# Reshaping a minibinder against a HicB family antitoxin

The starting design is a 93-residue minibinder that lays its beta sheet against a type II toxin-antitoxin system HicB family antitoxin from Thalassobaculaceae. All structures and binding effects here are computed predictions, and experiments might show something different.

Target sequence: MRYYVGVIHKNEGSEYGISFPDFPGCVSAGASVEELKAGAEEALAGHLRILMEDGEEIPQPSTVEEIMGNPDFADGMPVLIPVAEVVDKTVRVNITLKQSDLSVIDRNAAMLGVSRSAYIARSTAGFPPRNVTSVSDAAGSFRSSKAGRKAS

Starting design: SSEEIVELARRLLESRGLVLRHLGYSGNEIGIAFFSPRRERILNAQIRRKAPGKWKLIVAAGGDILRSVEFEAENVEEALRKAIDIISEELSR

Backbone model:
Amino acid sequence: MRYYVGVIHKNEGSEYGISFPDFPGCVSAGASVEELKAGAEEALAGHLRILMEDGEEIPQPSTVEEIMGNPDFADGMPVLIPVAEVVDKTVRVNITLKQSDLSVIDRNAAMLGVSRSAYIARSTAGFPPRNVTSVSDAAGSFRSSKAGRKAS
Amino acid sequence: SSEEIVELARRLLESRGLVLRHLGYSGNEIGIAFFSPRRERILNAQIRRKAPGKWKLIVAAGGDILRSVEFEAENVEEALRKAIDIISEELSR
Repeated sequence: MRYYVGVIHKNEGSEYGISFPDFPGCVSAGASVEELKAGAEEALAGHLRILMEDGEEIPQPSTVEEIMGNPDFADGMPVLIPVAEVVDKTVRVNITLKQSDLSVIDRNAAMLGVSRSAYIARSTAGFPPRNVTSVSDAAGSFRSSKAGRKAS
Repeated sequence: SSEEIVELARRLLESRGLVLRHLGYSGNEIGIAFFSPRRERILNAQIRRKAPGKWKLIVAAGGDILRSVEFEAENVEEALRKAIDIISEELSR
């Protein structure tokens, strides 16, 4: 079970919003604390699932102290939000590559300062399956989409 | 300029009958939680820069993704305008 800090802001009129400083594009809202908490857990889980499907790095959770030191969040209320489904286990695999392809991979990994494995994983975001991003019918298109990500 | 992005998003959403509830912004990424009166619920959108001039929009209802699309825009304001147009089109169906 991993926890990320959500920062709650309360609007006048009993509306609540929540931001996740580790994931700037992950927000939710609700009319009550209960509704907000449920929506925030869903939003966070969905956001992480998108990052994992896209091969993006998942940032380590920031501390409450780090987050509340930022003026953008200092007037909010920090809470810990669980991510119950984030099981991104590392699996060992054997692959066969042309020597010339491996040399390119290793050179690019070294240029970026990352491991061979990290470079390979990140590179999947740059070569998607072809067709599914054009499908406007609901959830299927999302599962096949990719994204470049810059949150941290 | 976070205040400028929030105000722009509010105006654009309201012109489409949607109500801004919360927004997060970090230069390359915008998160929007908004209310759809027609759907009677909160929806979430994520607008993320993928590369110079390339953006991605994801629209969700709870855990269900309604739309995932990449599009071109030269800056964050243009990306927001295009994204809200796409959101409006998706929710009109």

Target residues are always labelled as such; all others belong to the binder. On strand 1, R21 forms a salt bridge with target E15, while H22 rests on target G17, I18 and V27 and hydrogen-bonds to target S19. On strand 2, E29 hydrogen-bonds to the backbone of target G25, and A33 meets target V27 and S28. Along a target helix, I58 lies against target I50 and K56 pairs with target D54.

Variant 1. Applying N28D, G31I and K56Q yields a much looser predicted binder. On strand 2, G31 only grazes the target, whereas isoleucine meets target M77, P78 and V79 in a different binding arrangement. Q56 gives up the salt bridge to target D54, and loop position 28 has no lasting contact either way. Added bulk or lost charge could be responsible. The starting design remains the working design.

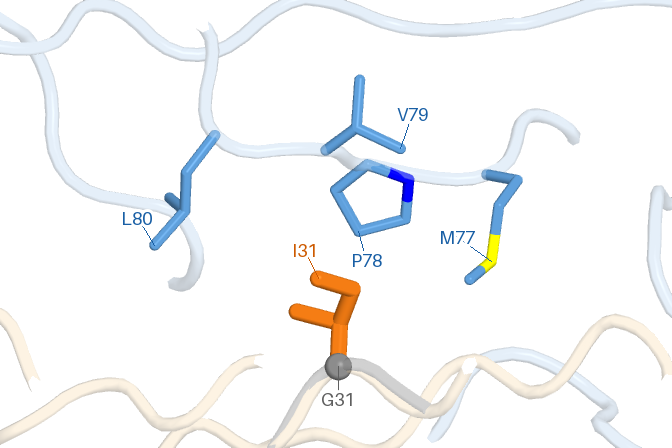
G31I near target M77, P78, V79 and L80, with the old binder laid onto the new pose, the old side chain gray, the new one orange and target residues blue. In every panel, a dashed line is a polar contact in that particular model; the text follows the consensus of the predictions, so the two can differ.

Variant 2. Against the working design, G63S is predicted to make a better binder. This loop residue keeps its backbone hydrogen bond to target R49, while the binder shifts and brings I42 onto target A29. Serine is less flexible than glycine and may steady the loop. The replacement is carried forward.

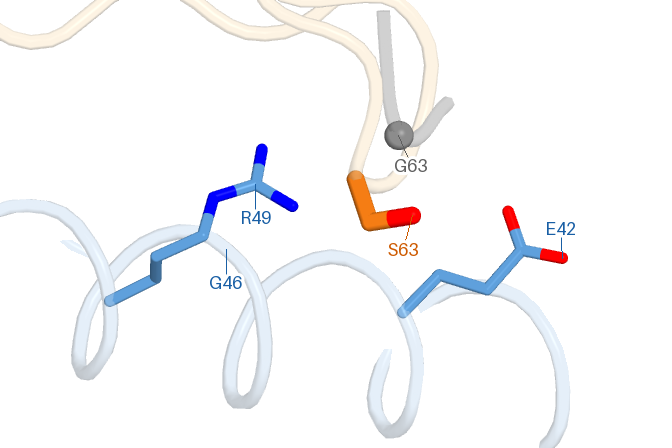
G63S beside target E42, G46 and R49.

Variant 3. The sequence containing G24E, E29L and K54E is expected to bind more loosely. E24 on strand 1 gains a hydrogen bond to the backbone of target G25, while L29 loses one and lies on target P24 and G25. Position 54 stays out of contact. The binder shifts, pairing R41 with target E42 but separating K50 from target E56, S26 from target P24 and Q46 from target H47. These losses may outweigh the gains, and nothing is kept.

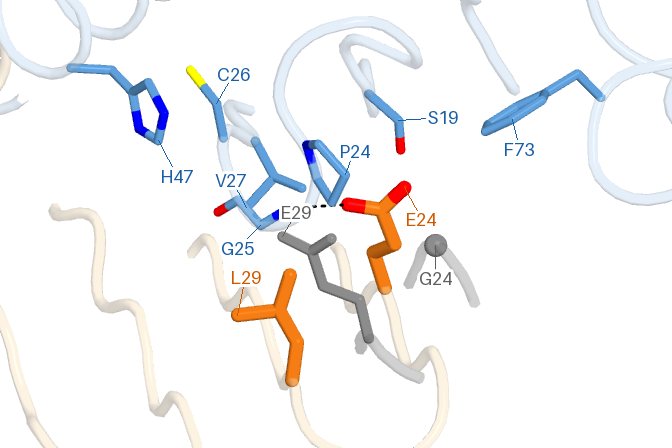
G24E and E29L near target P24, G25 and V27.

Variant 4. Together, G24H, S26D and Q46R are predicted to strengthen binding. H24 reaches target D72 and F73, beyond glycine's range, and R46 on strand 3 adds target G25 to its contact with target H47. As the binder shifts, loop residue 26 eases off target P24 and K50 parts from target E56. Histidine's polar ring plausibly suits an acidic and aromatic patch, though its effect is not isolated. All three join the working design.

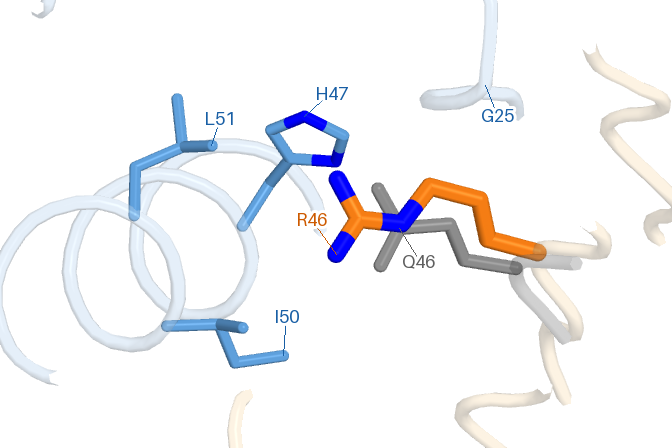
Q46R beside target G25, H47, I50 and L51.

Variant 5. K54R and E72K, applied to this binder, yield roughly equivalent predicted binding. These positions on strands 4 and 5 have no stable target contact before or after, which probably explains why even a charge reversal matters little. Neither is kept.

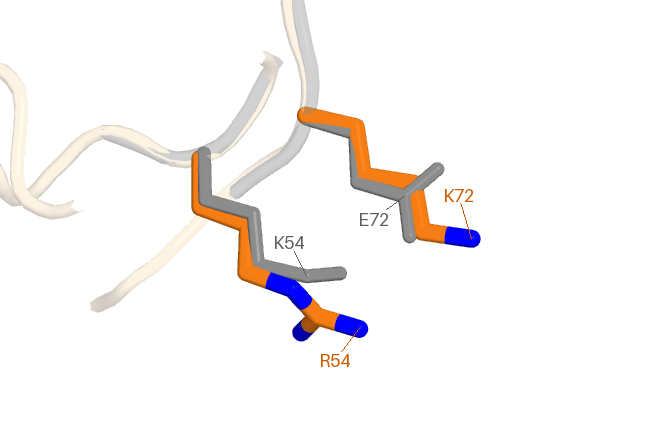
K54R and E72K, with no target residue near enough to draw.

Variant 6. Against the working design, I65D is predicted to leave a far poorer binder. Isoleucine on strand 5 rests against target I50, while aspartate finds no partner. L66 picks up target G46 and I50, and H22 loses target I18. A charged group is probably a poor substitute at this hydrophobic contact, and I65 stays.

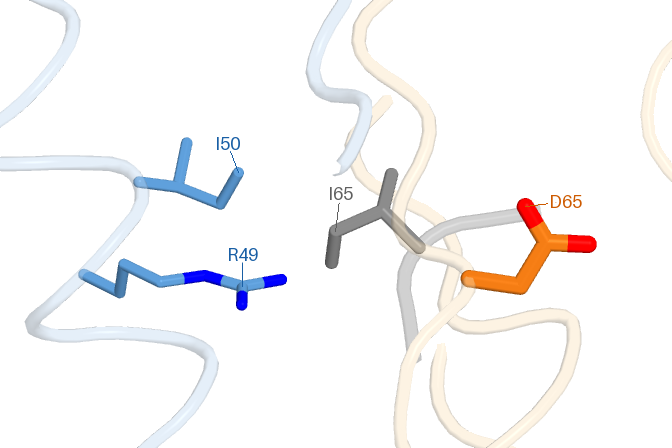
I65D beside target R49 and I50.

Variant 7. The sequence containing R21K is modelled as binding about as tightly. Lysine preserves the salt bridge to target E15, the contact with target A29 and the backbone hydrogen bond to target N11. Either long, positive side chain seems to serve, and R21 is retained.

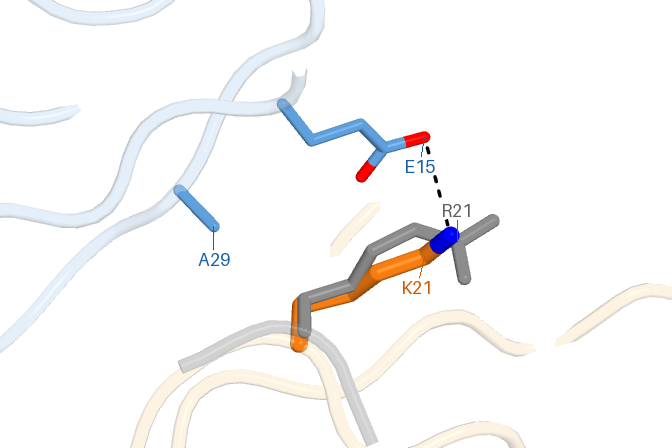
R21K beside target E15 and A29.

Variant 8. In the computational screen, H22F, E29T and I32L are predicted to leave binding about unchanged. F22 cannot hydrogen-bond to target S19, but keeps histidine's packing and extends it to target H9 and S19. T29 trades the hydrogen bond to target G25 for contact with target P24, and position 32 still only brushes target V27. The binder shifts, bringing H24 onto target S19. New packing may offset the lost hydrogen bonds. The working design stands.

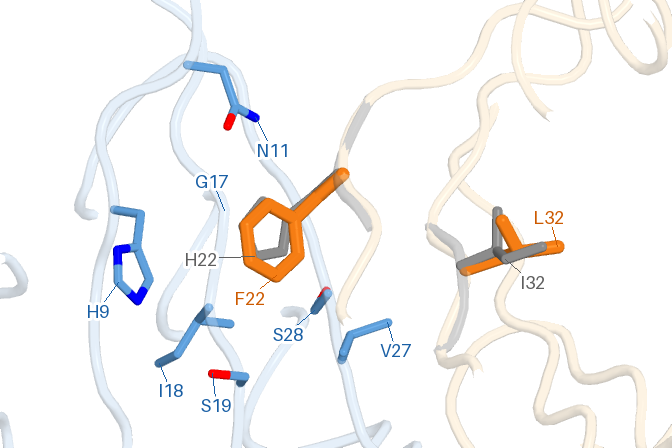
H22F and I32L near target H9, G17, I18, S19 and V27, with the old binder laid onto the new pose.

Variant 9. Applying R21E, A33L and D64W yields far looser predicted binding. The variant cannot be placed reliably, so its contacts are unknown. Glutamate may repel target E15, leucine may crowd target V27 and S28, and tryptophan adds bulk on strand 5 where D64 only skims target R49. Their effects cannot be separated, and all are dropped.

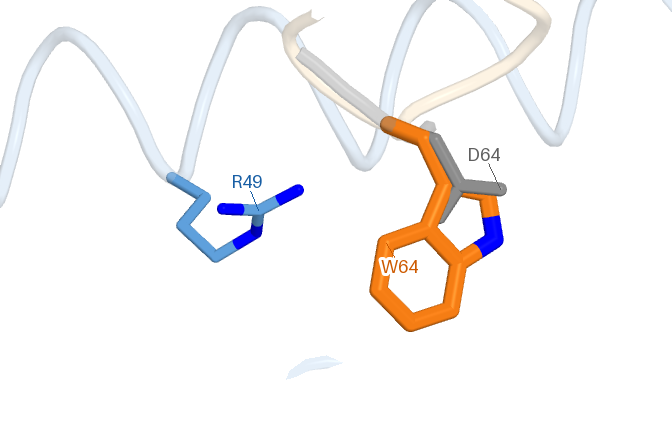
D64W near target R49, with the variant laid onto the earlier design's pose.

Variant 10. Compared with the working design, G62A is predicted to give a poorer binder. The loop glycine lightly touches target E42 and A43, while alanine sits against target E42. That added contact does not explain the decline; perhaps the loop needs glycine's small size or backbone freedom. G62 stays.

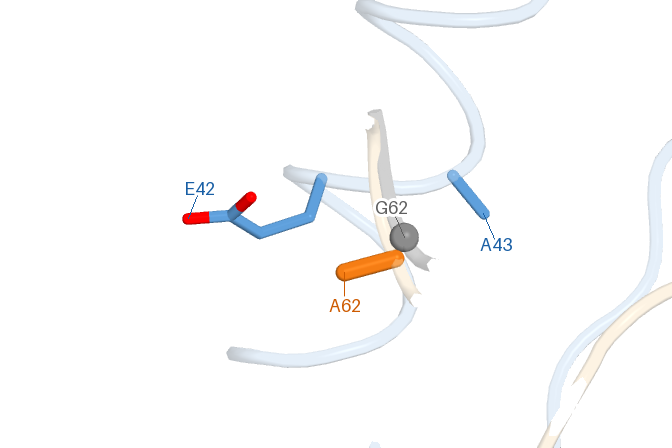
G62A beside target E42 and A43.

Variant 11. The sequence containing R21M, R48Q and G62A is predicted to bind more loosely. M21 keeps arginine's packing and backbone hydrogen bond but loses the salt bridge to target E15. On strand 3, Q48 loses the bridge to target E56, and A62 again meets target E42. Since G62A alone is unfavorable, the cost of the missing bridges is uncertain. None is kept.

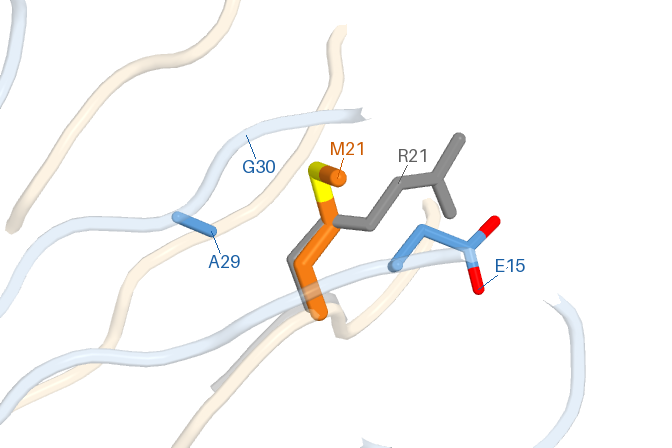
R21M beside target E15, A29 and G30.

Variant 12. Together, H22A, H24Y and A45Y are predicted to weaken binding greatly. A22 loses histidine's close fit on the target strands and its hydrogen bond to target S19. Y24 leaves target D72 and F73 for target P24 and G25, while position 45 on strand 3 still hardly reaches target G25. The shifted binder also loses hydrogen bonds from R21 and E29, and the I65 contact with target I50. Removing both histidines is a plausible cause, and the variant is set aside.

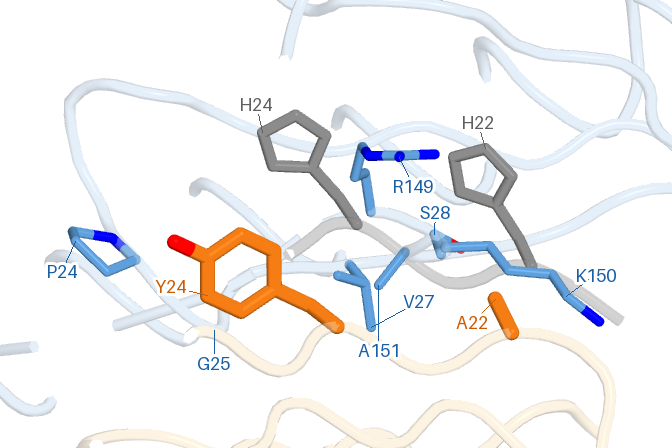
H22A and H24Y near target P24, G25, V27 and S28.

Variant 13. E29L, applied alone, yields a much looser predicted binder. Leucine lies on target P24 and G25 without glutamate's hydrogen bond, and a shift takes H24 off target F73. Variant 8 loses the same bond without a net penalty, so leucine's hydrophobic bulk may be the greater problem. It is not adopted.

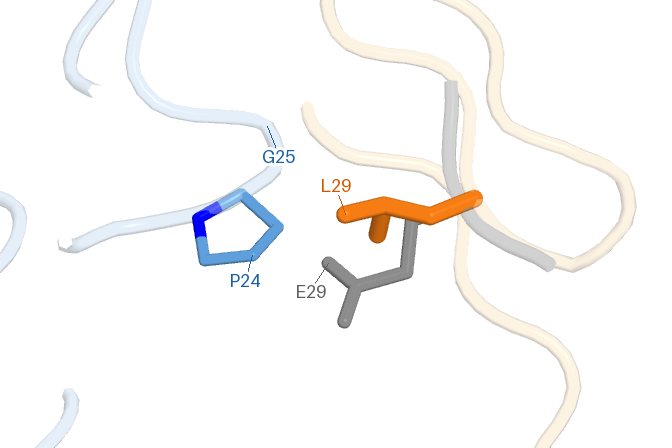
E29L near target P24 and G25, with the old binder laid onto the new pose.

Variant 14. Against the working design, E29T and R46S are predicted to make a better binder. T29 exchanges the hydrogen bond to target G25 for contact with target P24, and S46 releases target H47 while keeping target G25. H24 gains a hydrogen bond to target D72. Shorter side chains may let the sheet settle more comfortably, though neither can be credited alone. Both are carried forward.

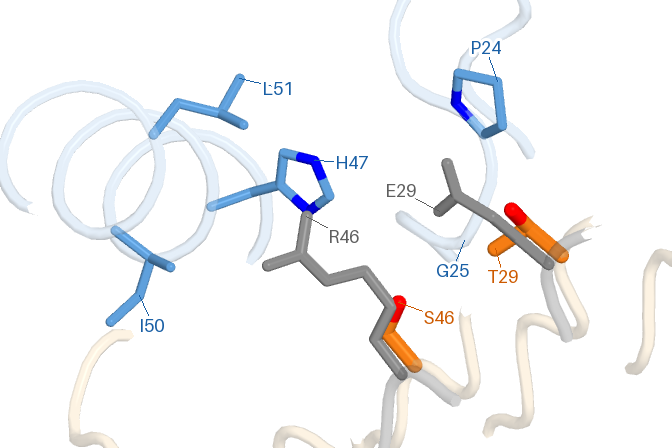
R46S and E29T near target P24, G25 and H47.

Variant 15. The sequence containing A33D, I42L and I58V is expected to bind far more loosely. The original residues meet target S28, A29 and I50 respectively, but no dependable arrangement emerges for the variant. Burying a charge at position 33 is a likely cause, although the two milder replacements may contribute. All are discarded.

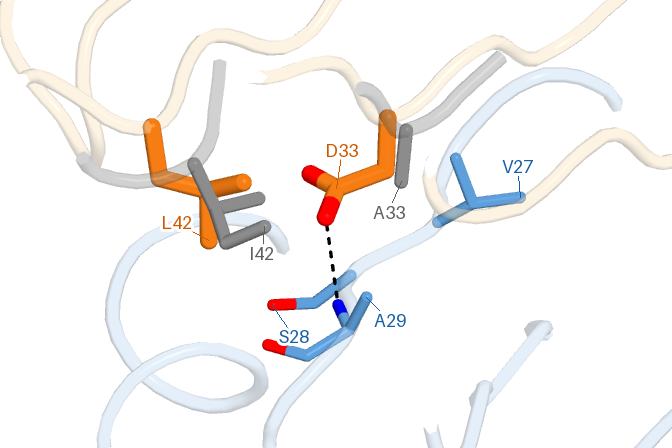
A33D and I42L beside target V27, S28 and A29.

Variant 16. In the screen, H22R is predicted to weaken binding sharply. Where this variant sits is uncertain, so there are no new contacts to compare. Long, charged arginine probably fits poorly where a ring lies over target G17, I18 and V27. H22 stays.

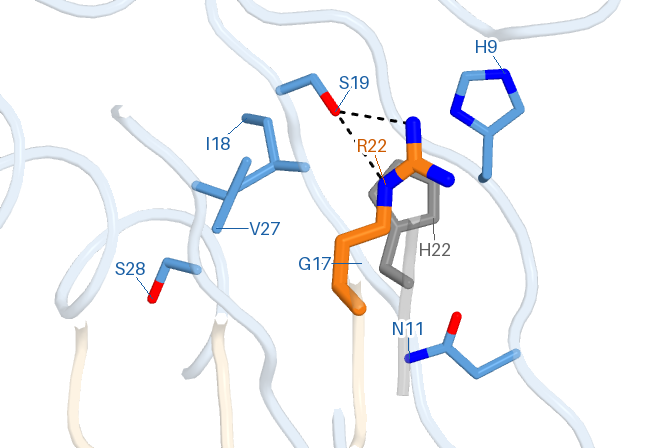
H22R near target G17, I18, S19 and V27.

Variant 17. G31M, applied to this binder, yields far looser predicted binding. Glycine just brushes target G25 and V27, and with methionine the binder has no reliable placement. Taken with G31I in variant 1, this suggests that a residue with little contact can matter by leaving room. G31 is retained.

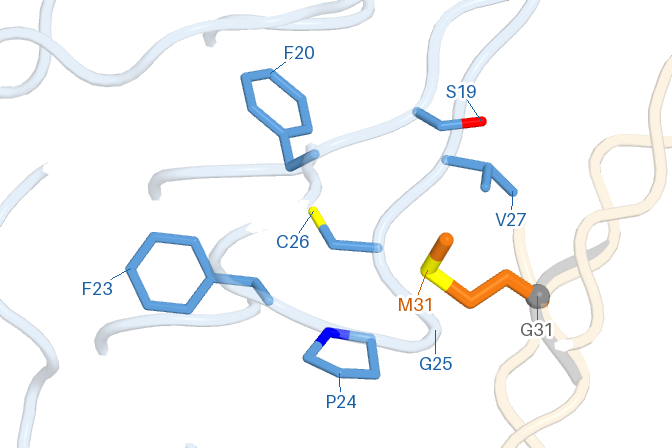
G31M near target P24, G25, C26 and V27, with the variant laid onto the earlier design's pose.

The best design overall is variant 14, carrying G24H, S26D, E29T, Q46S and G63S. It is predicted to bind far better than the starting design, with a confidently modelled interface.

Final design: SSEEIVELARRLLESRGLVLRHLHYDGNTIGIAFFSPRRERILNASIRRKAPGKWKLIVAAGSDILRSVEFEAENVEEALRKAIDIISEELSR

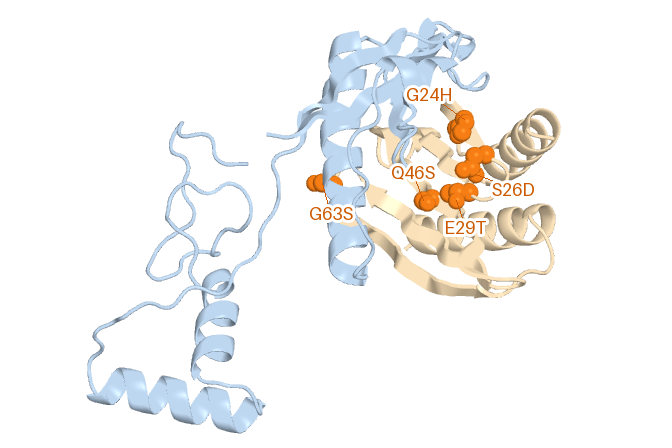
The final complex, with the target pale blue, the binder pale orange and side chains that differ from the start as orange spheres.

Against this target, the predictions favor a first strand with arginine or lysine at 21 facing target E15, a ring at 22 over target G17, I18 and V27, and histidine at 24 reaching target D72 and F73. Histidine serves at 22, and phenylalanine appears tolerated. Around the target helix, the favored design sets hydrophobic I58 and I65 against target I50, pairs positive K56 and R48 with target D54 and E56, and has serine at 63. Beside target P24 and G25, the short polar pair T29 and S46 is favored.

The predictions argue against leucine at 29, arginine at 22 and aspartate at 65, and less certainly against bulk or charge at 33. They also favor keeping glycine at 31 and 62, where leaving room or flexibility appears more useful than adding contact.